Researcher: The target is a UspA domain-containing protein, with this sequence: MANTSPASVIAPSTRTVIIGVDDSCFSEYAFNFYLTHVRKTGDNIVLVHVPEFHGVIQAPAMLTDPGVVHELVKEEEIRTRQLVHKYSEKMKQFGLGGKMKQMTGKVGESIIETSRAEHADLIIVGTRGMSKVRRTFLGSVSDYLVHHANVPVLVCRHKEFDAQHDRVHHHHHHR

The starting minibinder is: NKNKGVILKPKELIEFDGDNKIGHIKFIIDADVKVDGKLHKFRLEDELKFPYKTVEEDVSTVAEFELELYFKALEIIKKM

This is the structural model for those sequences.
Amino acid sequence: MANTSPASVIAPSTRTVIIGVDDSCFSEYAFNFYLTHVRKTGDNIVLVHVPEFHGVIQAPAMLTDPGVVHELVKEEEIRTRQLVHKYSEKMKQFGLGGKMKQMTGKVGESIIETSRAEHADLIIVGTRGMSKVRRTFLGSVSDYLVHHANVPVLVCRHKEFDAQHDRVHHHHHHR
Amino acid sequence: NKNKGVILKPKELIEFDGDNKIGHIKFIIDADVKVDGKLHKFRLEDELKFPYKTVEEDVSTVAEFELELYFKALEIIKKM
């Protein structure tokens, strides 16, 4: 019964790392990149997920039919909770201390707010998958973080996914 | 009465304590309701601590908690 964590509490000052996640391969790559290449013993991890939640609830017809609202809310929660369980099991599996936060809002702003509230030392995100829009190497979320974060931001480019994207972009007509 | 426009803007923060498998959810609904050309705004909020169990059980726990707040909002709007 450890109602205290004396050794970990008195340990030297720890680094707090924010990792942005969703259920895309880009986020999973960023998480694994942290584990393999970035991690330091004693890191405090805060995973941040910003689900898309708003579209389900605005329909006027739903205001008159509680059964429709009930089903739509349950469908959205299934996907969201599965992500939480996935990453909580990963943290346990690899012995990572910390927490996961899910919050409503814009992805970049939510990550910045969390970074400040948690006194983060580093932010890690993938190149895409933090929003519905893919487009560029950095994406709108990573671009926002670069302009607004007051701590280092690590954008994890996936060798194969991003390389295939670049090859498709550069292959117009050959042969 | 027949010109009721409603927008419900939910806000959610969930923290999961990996060591104890305890979740903590804060849920807020900001409502904008337009009745006969007038805009009314109100906020409902609540929070819950829950132990993580199976995915299915956790989905039900969180959904029921959030739905209760939605239904309270709808009851308020119905009386407008």
């Amino acid at each position: 019964m450890a109602n205290t964590s004396p050794a970990s509490v008195i340990a030297p000052s720890t680094r707090t790392v924010i990792i942005g996640v969703d259920d895309s391969c880009f986020s999973e790559y960023a998480f694994n990149f942290y584990l393999t290449h970035v991690r330091k013993t004693g890191d405090n991890i805060v995973l941040v997920h910003v689900p898309e939640f708003h579209g389900v609830i605005q329909a006027p017809a739903m205001l008159t039919d509680p059964g429709v609202v009930h089903e739509l809310v349950k469908e959205e929660e299934i996907r969201t909770r599965q992500l939480v369980h996935k990453y909580s099991e990963k943290m346990k599996q690899f012995g990572l201390g910390g927490k996961m936060k899910q919050m409503t809002g814009k992805v970049g702003e939510s990550i910045i707010e969390t970074s400040r509230a948690e006194h983060a030392d580093l932010i890690i995100v993938g190149t895409r998958g933090m929003s519905k829009v893919r487009r560029t190497f950095l994406g709108s979320v990573s671009d926002y973080l670069v302009h607004h974060a007051n701590v280092p931001v690590l954008v994890c480019r996936h060798k194969e996914f991003d390389a295939q994207h670049d090859r498709v972009h550069h292959h117009h007509h050959h042969r | 009465n027949k010109n009721k426009g409603v927008i419900l803007k939910p806000k959610e923060l969930i923290e999961f304590d990996g060591d104890n498998k305890i979740g903590h959810i804060k849920f807020i609904i900001d409502a904008d309701v337009k009745v006969d050309g007038k805009l009314h705004k109100f906020r409902l909020e609540d929070e819950l601590k829950f132990p993580y169990k199976t995915v299915e059980e956790d989905v039900s726990t969180v959904a029921e908690f959030e739905l209760e707040l939605y239904f309270k909002a709808l009851e308020i709007i119905k009386k407008m």

Modeller: All structures and outcomes here are computed predictions, unverified by experiment.

Researcher: I only have budget for mutants predicted to improve binding. Does changing the binder's glutamate 12 to asparagine qualify?

Modeller: It doesn't; predicted binding is flat, so the start remains our baseline. This first-strand position keeps its backbone pairing with target Thr104. Asparagine removes a like charge near target Glu77, but another hydrogen bond to Thr104 goes, as does binder Pro10's contact with target Phe53. These effects may cancel.

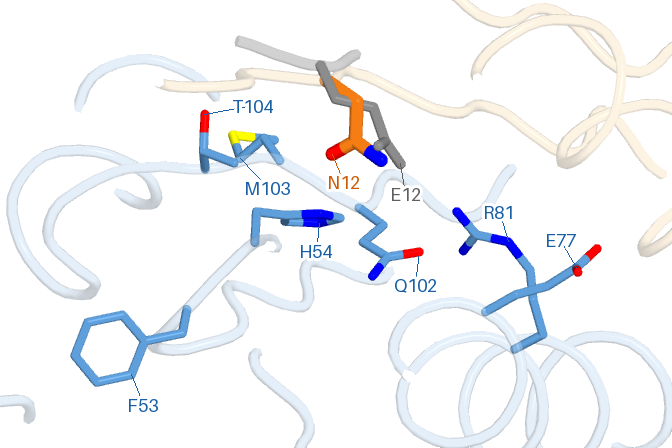
Glutamate 12 to asparagine, with the old side chain gray, the new one orange, and target residues including Glu77 and Thr104 blue. Each close-up shows one of several predicted models, with close polar atoms joined by dashes; some don't hold up in repeat predictions, and the text doesn't count them.

Researcher: Should the leucine 74 to tyrosine mutant be expected to bind worse than the baseline?

Modeller: No, it is predicted to bind about the same, and leucine stays. Either side chain reaches from the binder's helix to target Leu63, so the larger ring finds no new partner.

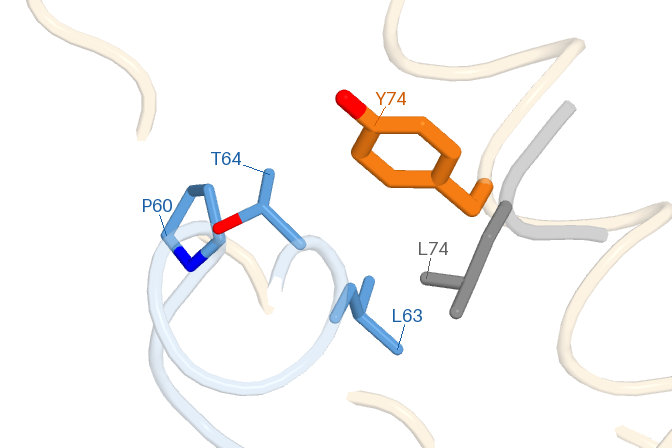
Leucine 74 to tyrosine, near target Pro60, Leu63 and Thr64.

Researcher: What verdict would you give proline 10 to phenylalanine?

Modeller: Neutral; computed binding is about level, so we keep proline. This first-strand residue trades contact with target Phe53 for Gly55 and Ile57, while binder Tyr70 picks up target Val69. The rearrangement brings no evident benefit.

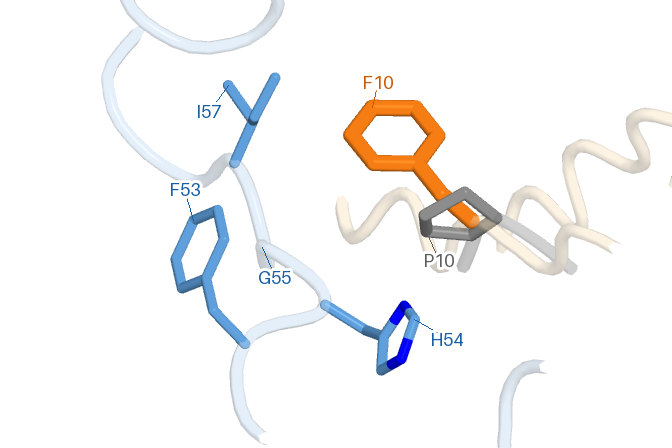
Proline 10 to phenylalanine, beside target Phe53, Gly55 and Ile57.

Researcher: Would one anticipate weaker binding from glutamate 15 to glutamine together with lysine 53 to leucine?

Modeller: Yes, weaker binding is predicted, and neither is kept. In the baseline, first-strand Glu15 forms a salt bridge with target Lys101, despite lying near target Glu118, while the binder's loop residue Lys53 only grazes target His85. The mutant cannot be placed reliably on the target. Losing the salt bridge is a plausible cause, but the two substitutions aren't separated.

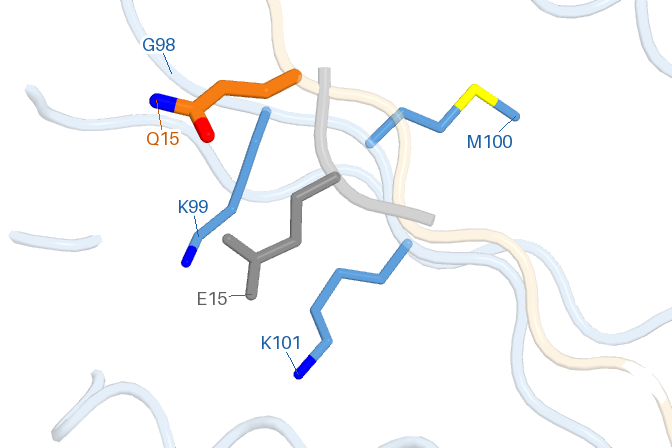
Glutamate 15 to glutamine, with target Gly98 through Lys101.

Researcher: With phenylalanine 16 to leucine and valine 59 to arginine, would you call the result a stronger or weaker binder?

Modeller: Much stronger in the prediction, and this becomes the baseline. On the first strand, Leu16 keeps the backbone pairing with target Met100 but gives up phenylalanine's contact with Val84. On the helix, Arg59 still lies against target Glu77 and Arg81, loses Ile78 and hydrogen-bonds to Thr80.

The whole binder also shifts. Its Ile7 meets target Gln58, its Pro10 leaves target Phe53 for Val56, and its Glu12 hydrogen-bonds to target His54. Binder Glu12 and Glu66 no longer sit close to target Glu77, which probably eases repulsion. Neither substitution can take the credit alone.

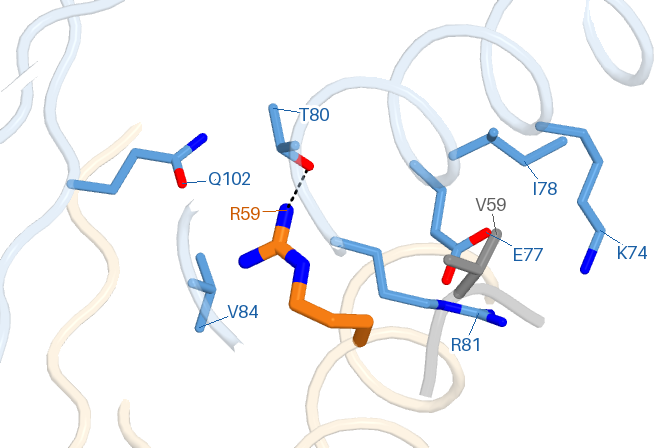
Valine 59 to arginine, among target Glu77, Thr80, Arg81 and Val84.

Researcher: Does leucine 8 to phenylalanine earn a place in my budget?

Modeller: It doesn't; predicted binding drops sharply. Leu8, on the first strand, pairs its backbone with target Ile57, and the mutant has no dependable bound arrangement. A bulkier, rigid ring may keep the two backbones from approaching closely enough.

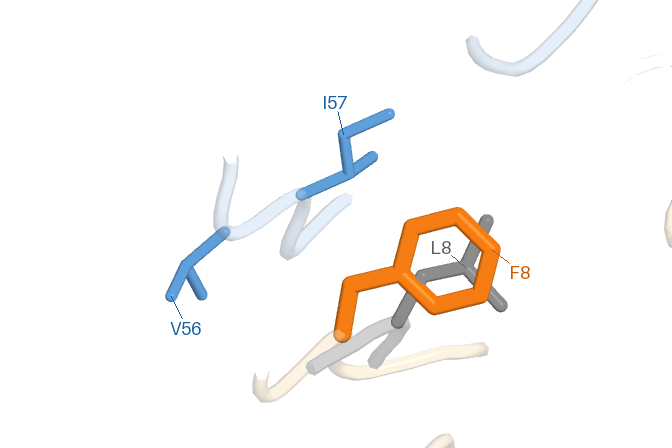
Leucine 8 to phenylalanine, overlaid on the baseline pose beside target Val56 and Ile57.

Researcher: We are deciding what to keep. Should glycine 5 to asparagine with leucine 67 to methionine fare worse than the baseline?

Modeller: Yes, predicted binding is far worse, so both are dropped. Gly5, on the first strand, has no lasting target contact, whereas Leu67 on the helix rests against target Val69, His70 and Val73. The mutant's placement is uncertain. Flexible methionine may fit that patch less well, or the binder's fold may need glycine at position 5.

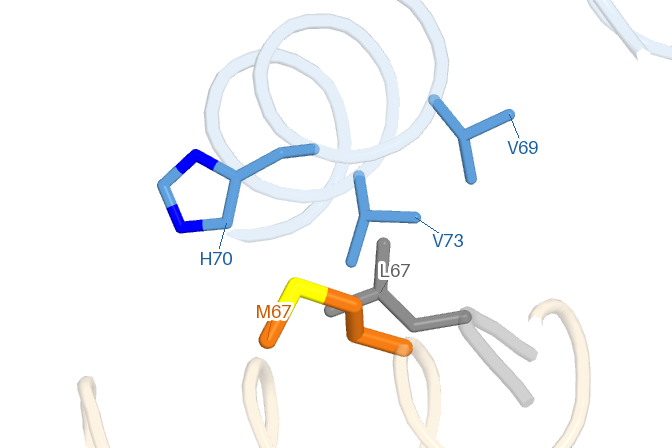
Leucine 67 to methionine, facing target Val69, His70 and Val73.

Researcher: What is your verdict on proline 10 to asparagine plus phenylalanine 71 to methionine?

Modeller: Very unfavourable; modelled binding falls steeply. In the baseline, binder Pro10 lies along the target loop at His54, Gly55 and Val56, and Phe71 on the binder's helix covers target Pro66. No trustworthy complex emerges for the mutant. Both substitutions replace a ring with a flexible side chain, and either could loosen the fit.

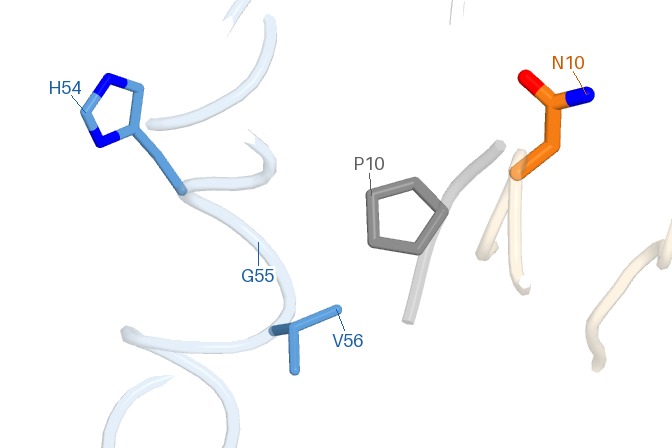
Proline 10 to asparagine, alongside target His54, Gly55 and Val56.

Researcher: Would one anticipate the lysine 4 to isoleucine mutant binding less well?

Modeller: Yes, far weaker binding is anticipated, so lysine stays. Lys4 sits in a binder loop and only brushes target Pro60, yet the mutant has no convincing position on the target. The contacts don't explain so large a loss.

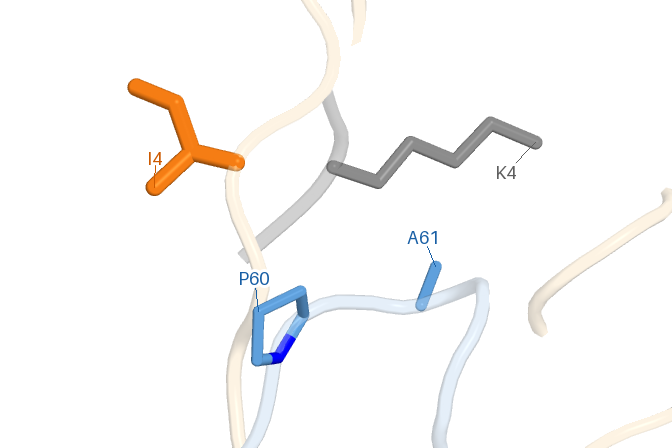
Lysine 4 to isoleucine, overlaid on the baseline pose near target Pro60 and Ala61.

Researcher: Would isoleucine 14 to asparagine with aspartate 19 to valine make a stronger or weaker binder?

Modeller: Much weaker, as modelled, and the baseline stands. First-strand Ile14 both touches target Gln102 and pairs with its backbone. The binder's loop residue Asp19 meets target Gly97 and hydrogen-bonds to the backbone of Gly98. The mutant's contacts can't be assigned with confidence. Asparagine favours strands less than isoleucine, and valine's side chain cannot hydrogen-bond, so either might undo this stretch.

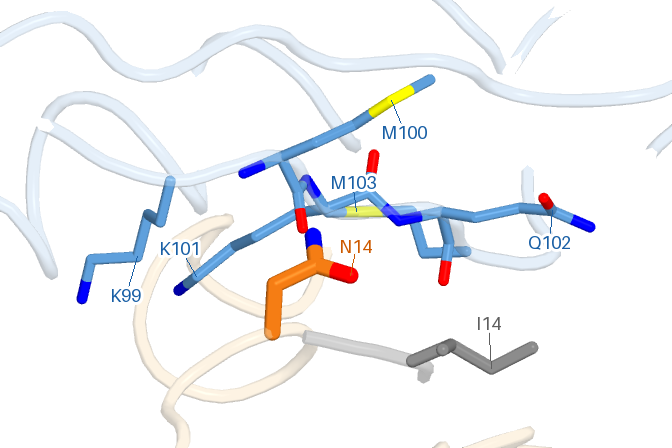
Isoleucine 14 to asparagine, overlaid on the baseline pose along target Lys99 through Met103.

Researcher: Is leucine 67 to asparagine worth funding?

Modeller: No; expected binding goes down a long way. Leucine's fit against target Val69, His70 and Val73 gives way to an unresolved placement. As a lone substitution, this points to position 67 itself: a short, polar amide probably suits that largely hydrophobic patch poorly.

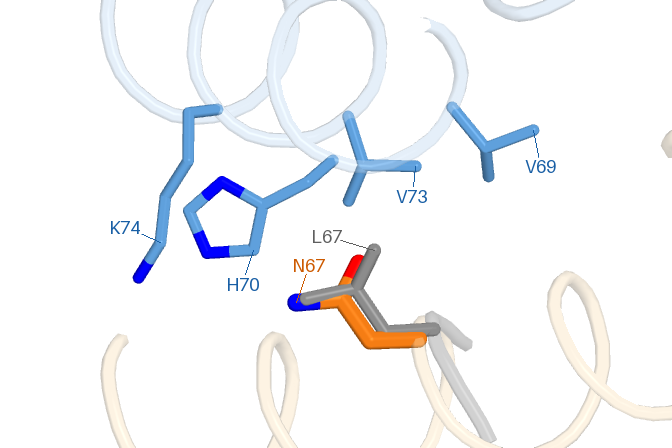
Leucine 67 to asparagine, overlaid on the baseline pose against target Val69, His70 and Val73.

Researcher: Should we expect glycine 18 to phenylalanine to bind worse than the baseline?

Modeller: No, it is predicted to bind far better, and it becomes the new baseline. Glycine in this binder loop offers only a backbone hydrogen bond to target Gly98. Phenylalanine keeps that bond and settles against target Ser88, Met91, Gly98, Lys99 and Met100, between a helix and a strand. Covering this partly hydrophobic site probably outweighs the loss of two contacts with target Gln102, a hydrogen bond from binder Glu12 and packing from Ile14.

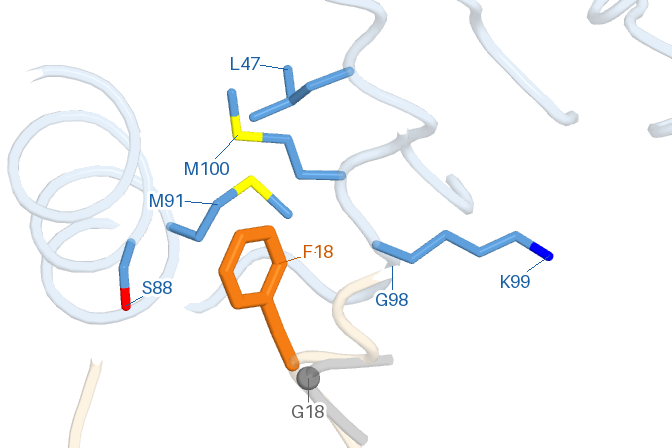
Glycine 18 to phenylalanine, with target Leu47, Ser88, Met91 and Met100.

Researcher: How would you judge aspartate 32 to glutamate with threonine 54 to aspartate?

Modeller: Unfavourable; predicted binding goes down, and neither carries forward. Position 32 is on the binder's second strand and 54 is in a loop, and neither touches the target consistently before or after. Binder Arg59 loses contact with target Val84, which hints at an indirect effect, but the cause is unclear.

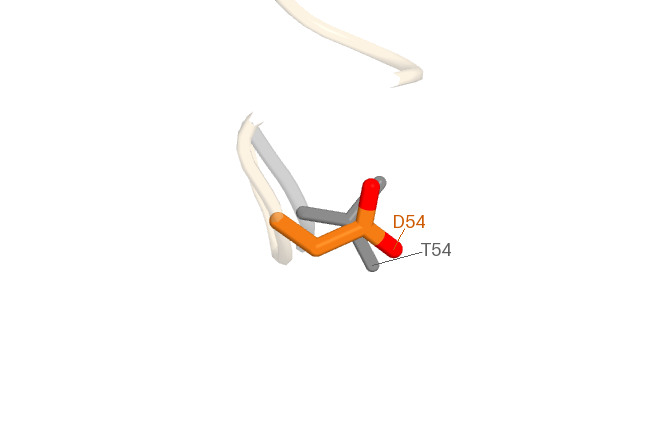
Threonine 54 to aspartate, with no target residue near enough to show.

Researcher: Would you anticipate poorer binding from glutamate 15 to methionine with arginine 59 to glutamate?

Modeller: Yes, much poorer binding is predicted, so both are set aside. Met15 touches target Lys99 and Lys101 and removes the like charge near Glu118, but forfeits the baseline's salt bridge to Lys99. Glu59 forms a salt bridge with target Arg81 while losing arginine's contact with Val84 and hydrogen bond to Gln102.

Elsewhere, binder Leu16 gains target Val84 and binder Tyr52 hydrogen-bonds to target Ser88, but binder Glu12 loses its backbone bonds to target Thr104. The new salt bridge apparently can't make up for a loosened strand, though the blame can't be divided between the substitutions.

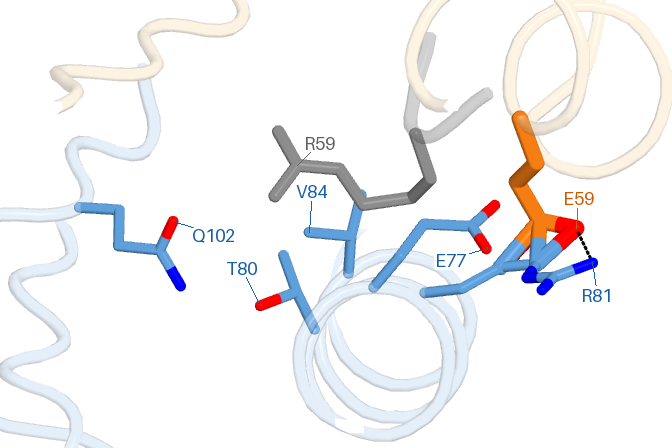
Arginine 59 to glutamate, near target Glu77, Arg81, Val84 and Gln102.

Researcher: Does lysine 11 to arginine with glutamate 75 to aspartate qualify for my budget?

Modeller: It doesn't; computed binding is flat, and the baseline is unchanged. On the first strand, arginine leans on target Thr104 as lysine does. Position 75 on the helix has no regular target partner with either acid. Both substitutions preserve charge and contacts.

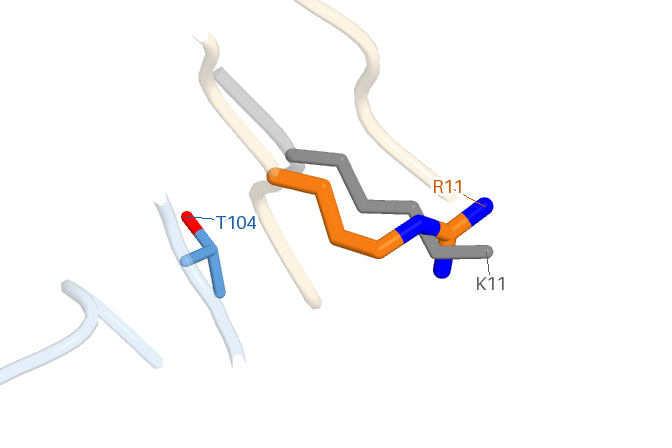
Lysine 11 to arginine, next to target Thr104.

Researcher: Should aspartate 58 to alanine with arginine 59 to valine do worse than the baseline?

Modeller: No, it is predicted to bind better, and both are kept. Helix position 58 makes no persistent target contact either way. Val59 gives up the hydrogen bond to target Gln102 but retains Arg81 and Val84 and adds Thr80. Binder Glu12 and Ile14 regain their contacts with target Gln102, and binder Leu16 reaches target Val84, although binder Val55 loses target His85. A compact side chain may leave the strand more room, and alanine may steady the helix; their contributions aren't isolated.

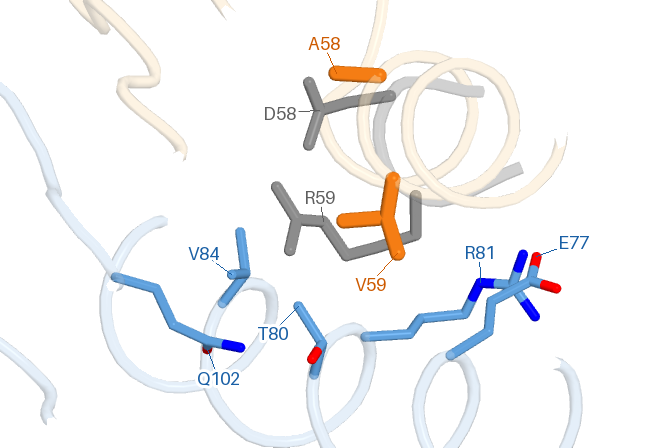
Arginine 59 to valine and aspartate 58 to alanine, with target Thr80, Arg81, Val84 and Gln102.

Researcher: Which design is best overall?

Modeller: That mutant, which is predicted to bind far better than the start. It carries phenylalanine 16 to leucine, glycine 18 to phenylalanine and aspartate 58 to alanine, with position 59 back at valine. Its sequence is: NKNKGVILKPKELIELDFDNKIGHIKFIIDADVKVDGKLHKFRLEDELKFPYKTVEEAVSTVAEFELELYFKALEIIKKM

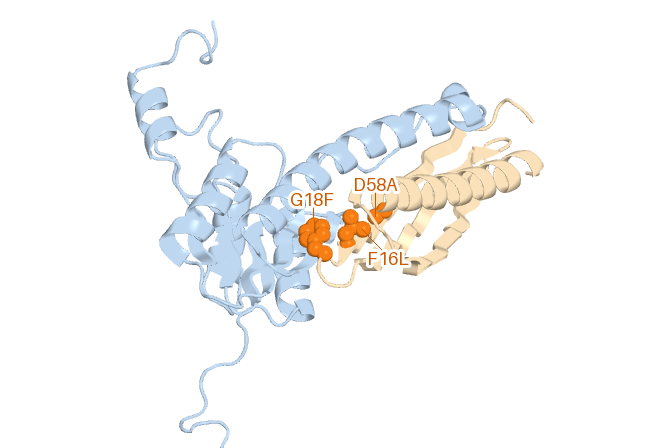
The final complex, with the target pale blue, the binder pale orange and side chains that differ from the start as orange spheres.

Researcher: What does this target want from a binder?

Modeller: The predictions favour a long run of backbone pairing, joining binder Leu8 to target Ile57, and binder positions 12, 14, 16 and 18 to target Thr104, Gln102, Met100 and Gly98. The clearest side-chain preference is phenylalanine over glycine at 18, against target Met91 and Met100. The binder's helix adds a hydrophobic face: Leu67, Tyr70, Phe71 and Leu74 cover the target around Pro66, Val69 and Val73.

Paired substitutions suggest, less firmly, keeping an acid at binder position 15 for target Lys99 and Lys101, a strand-forming isoleucine at 14, leucine at 16, a hydrogen-bonding aspartate at 19, and small nonpolar residues at 58 and 59. The predictions argue against phenylalanine at 8, a small polar residue at 67, and changes that loosen the strand pairing. They also disfavour isoleucine at 4, so a residue with little target contact is not necessarily free to change.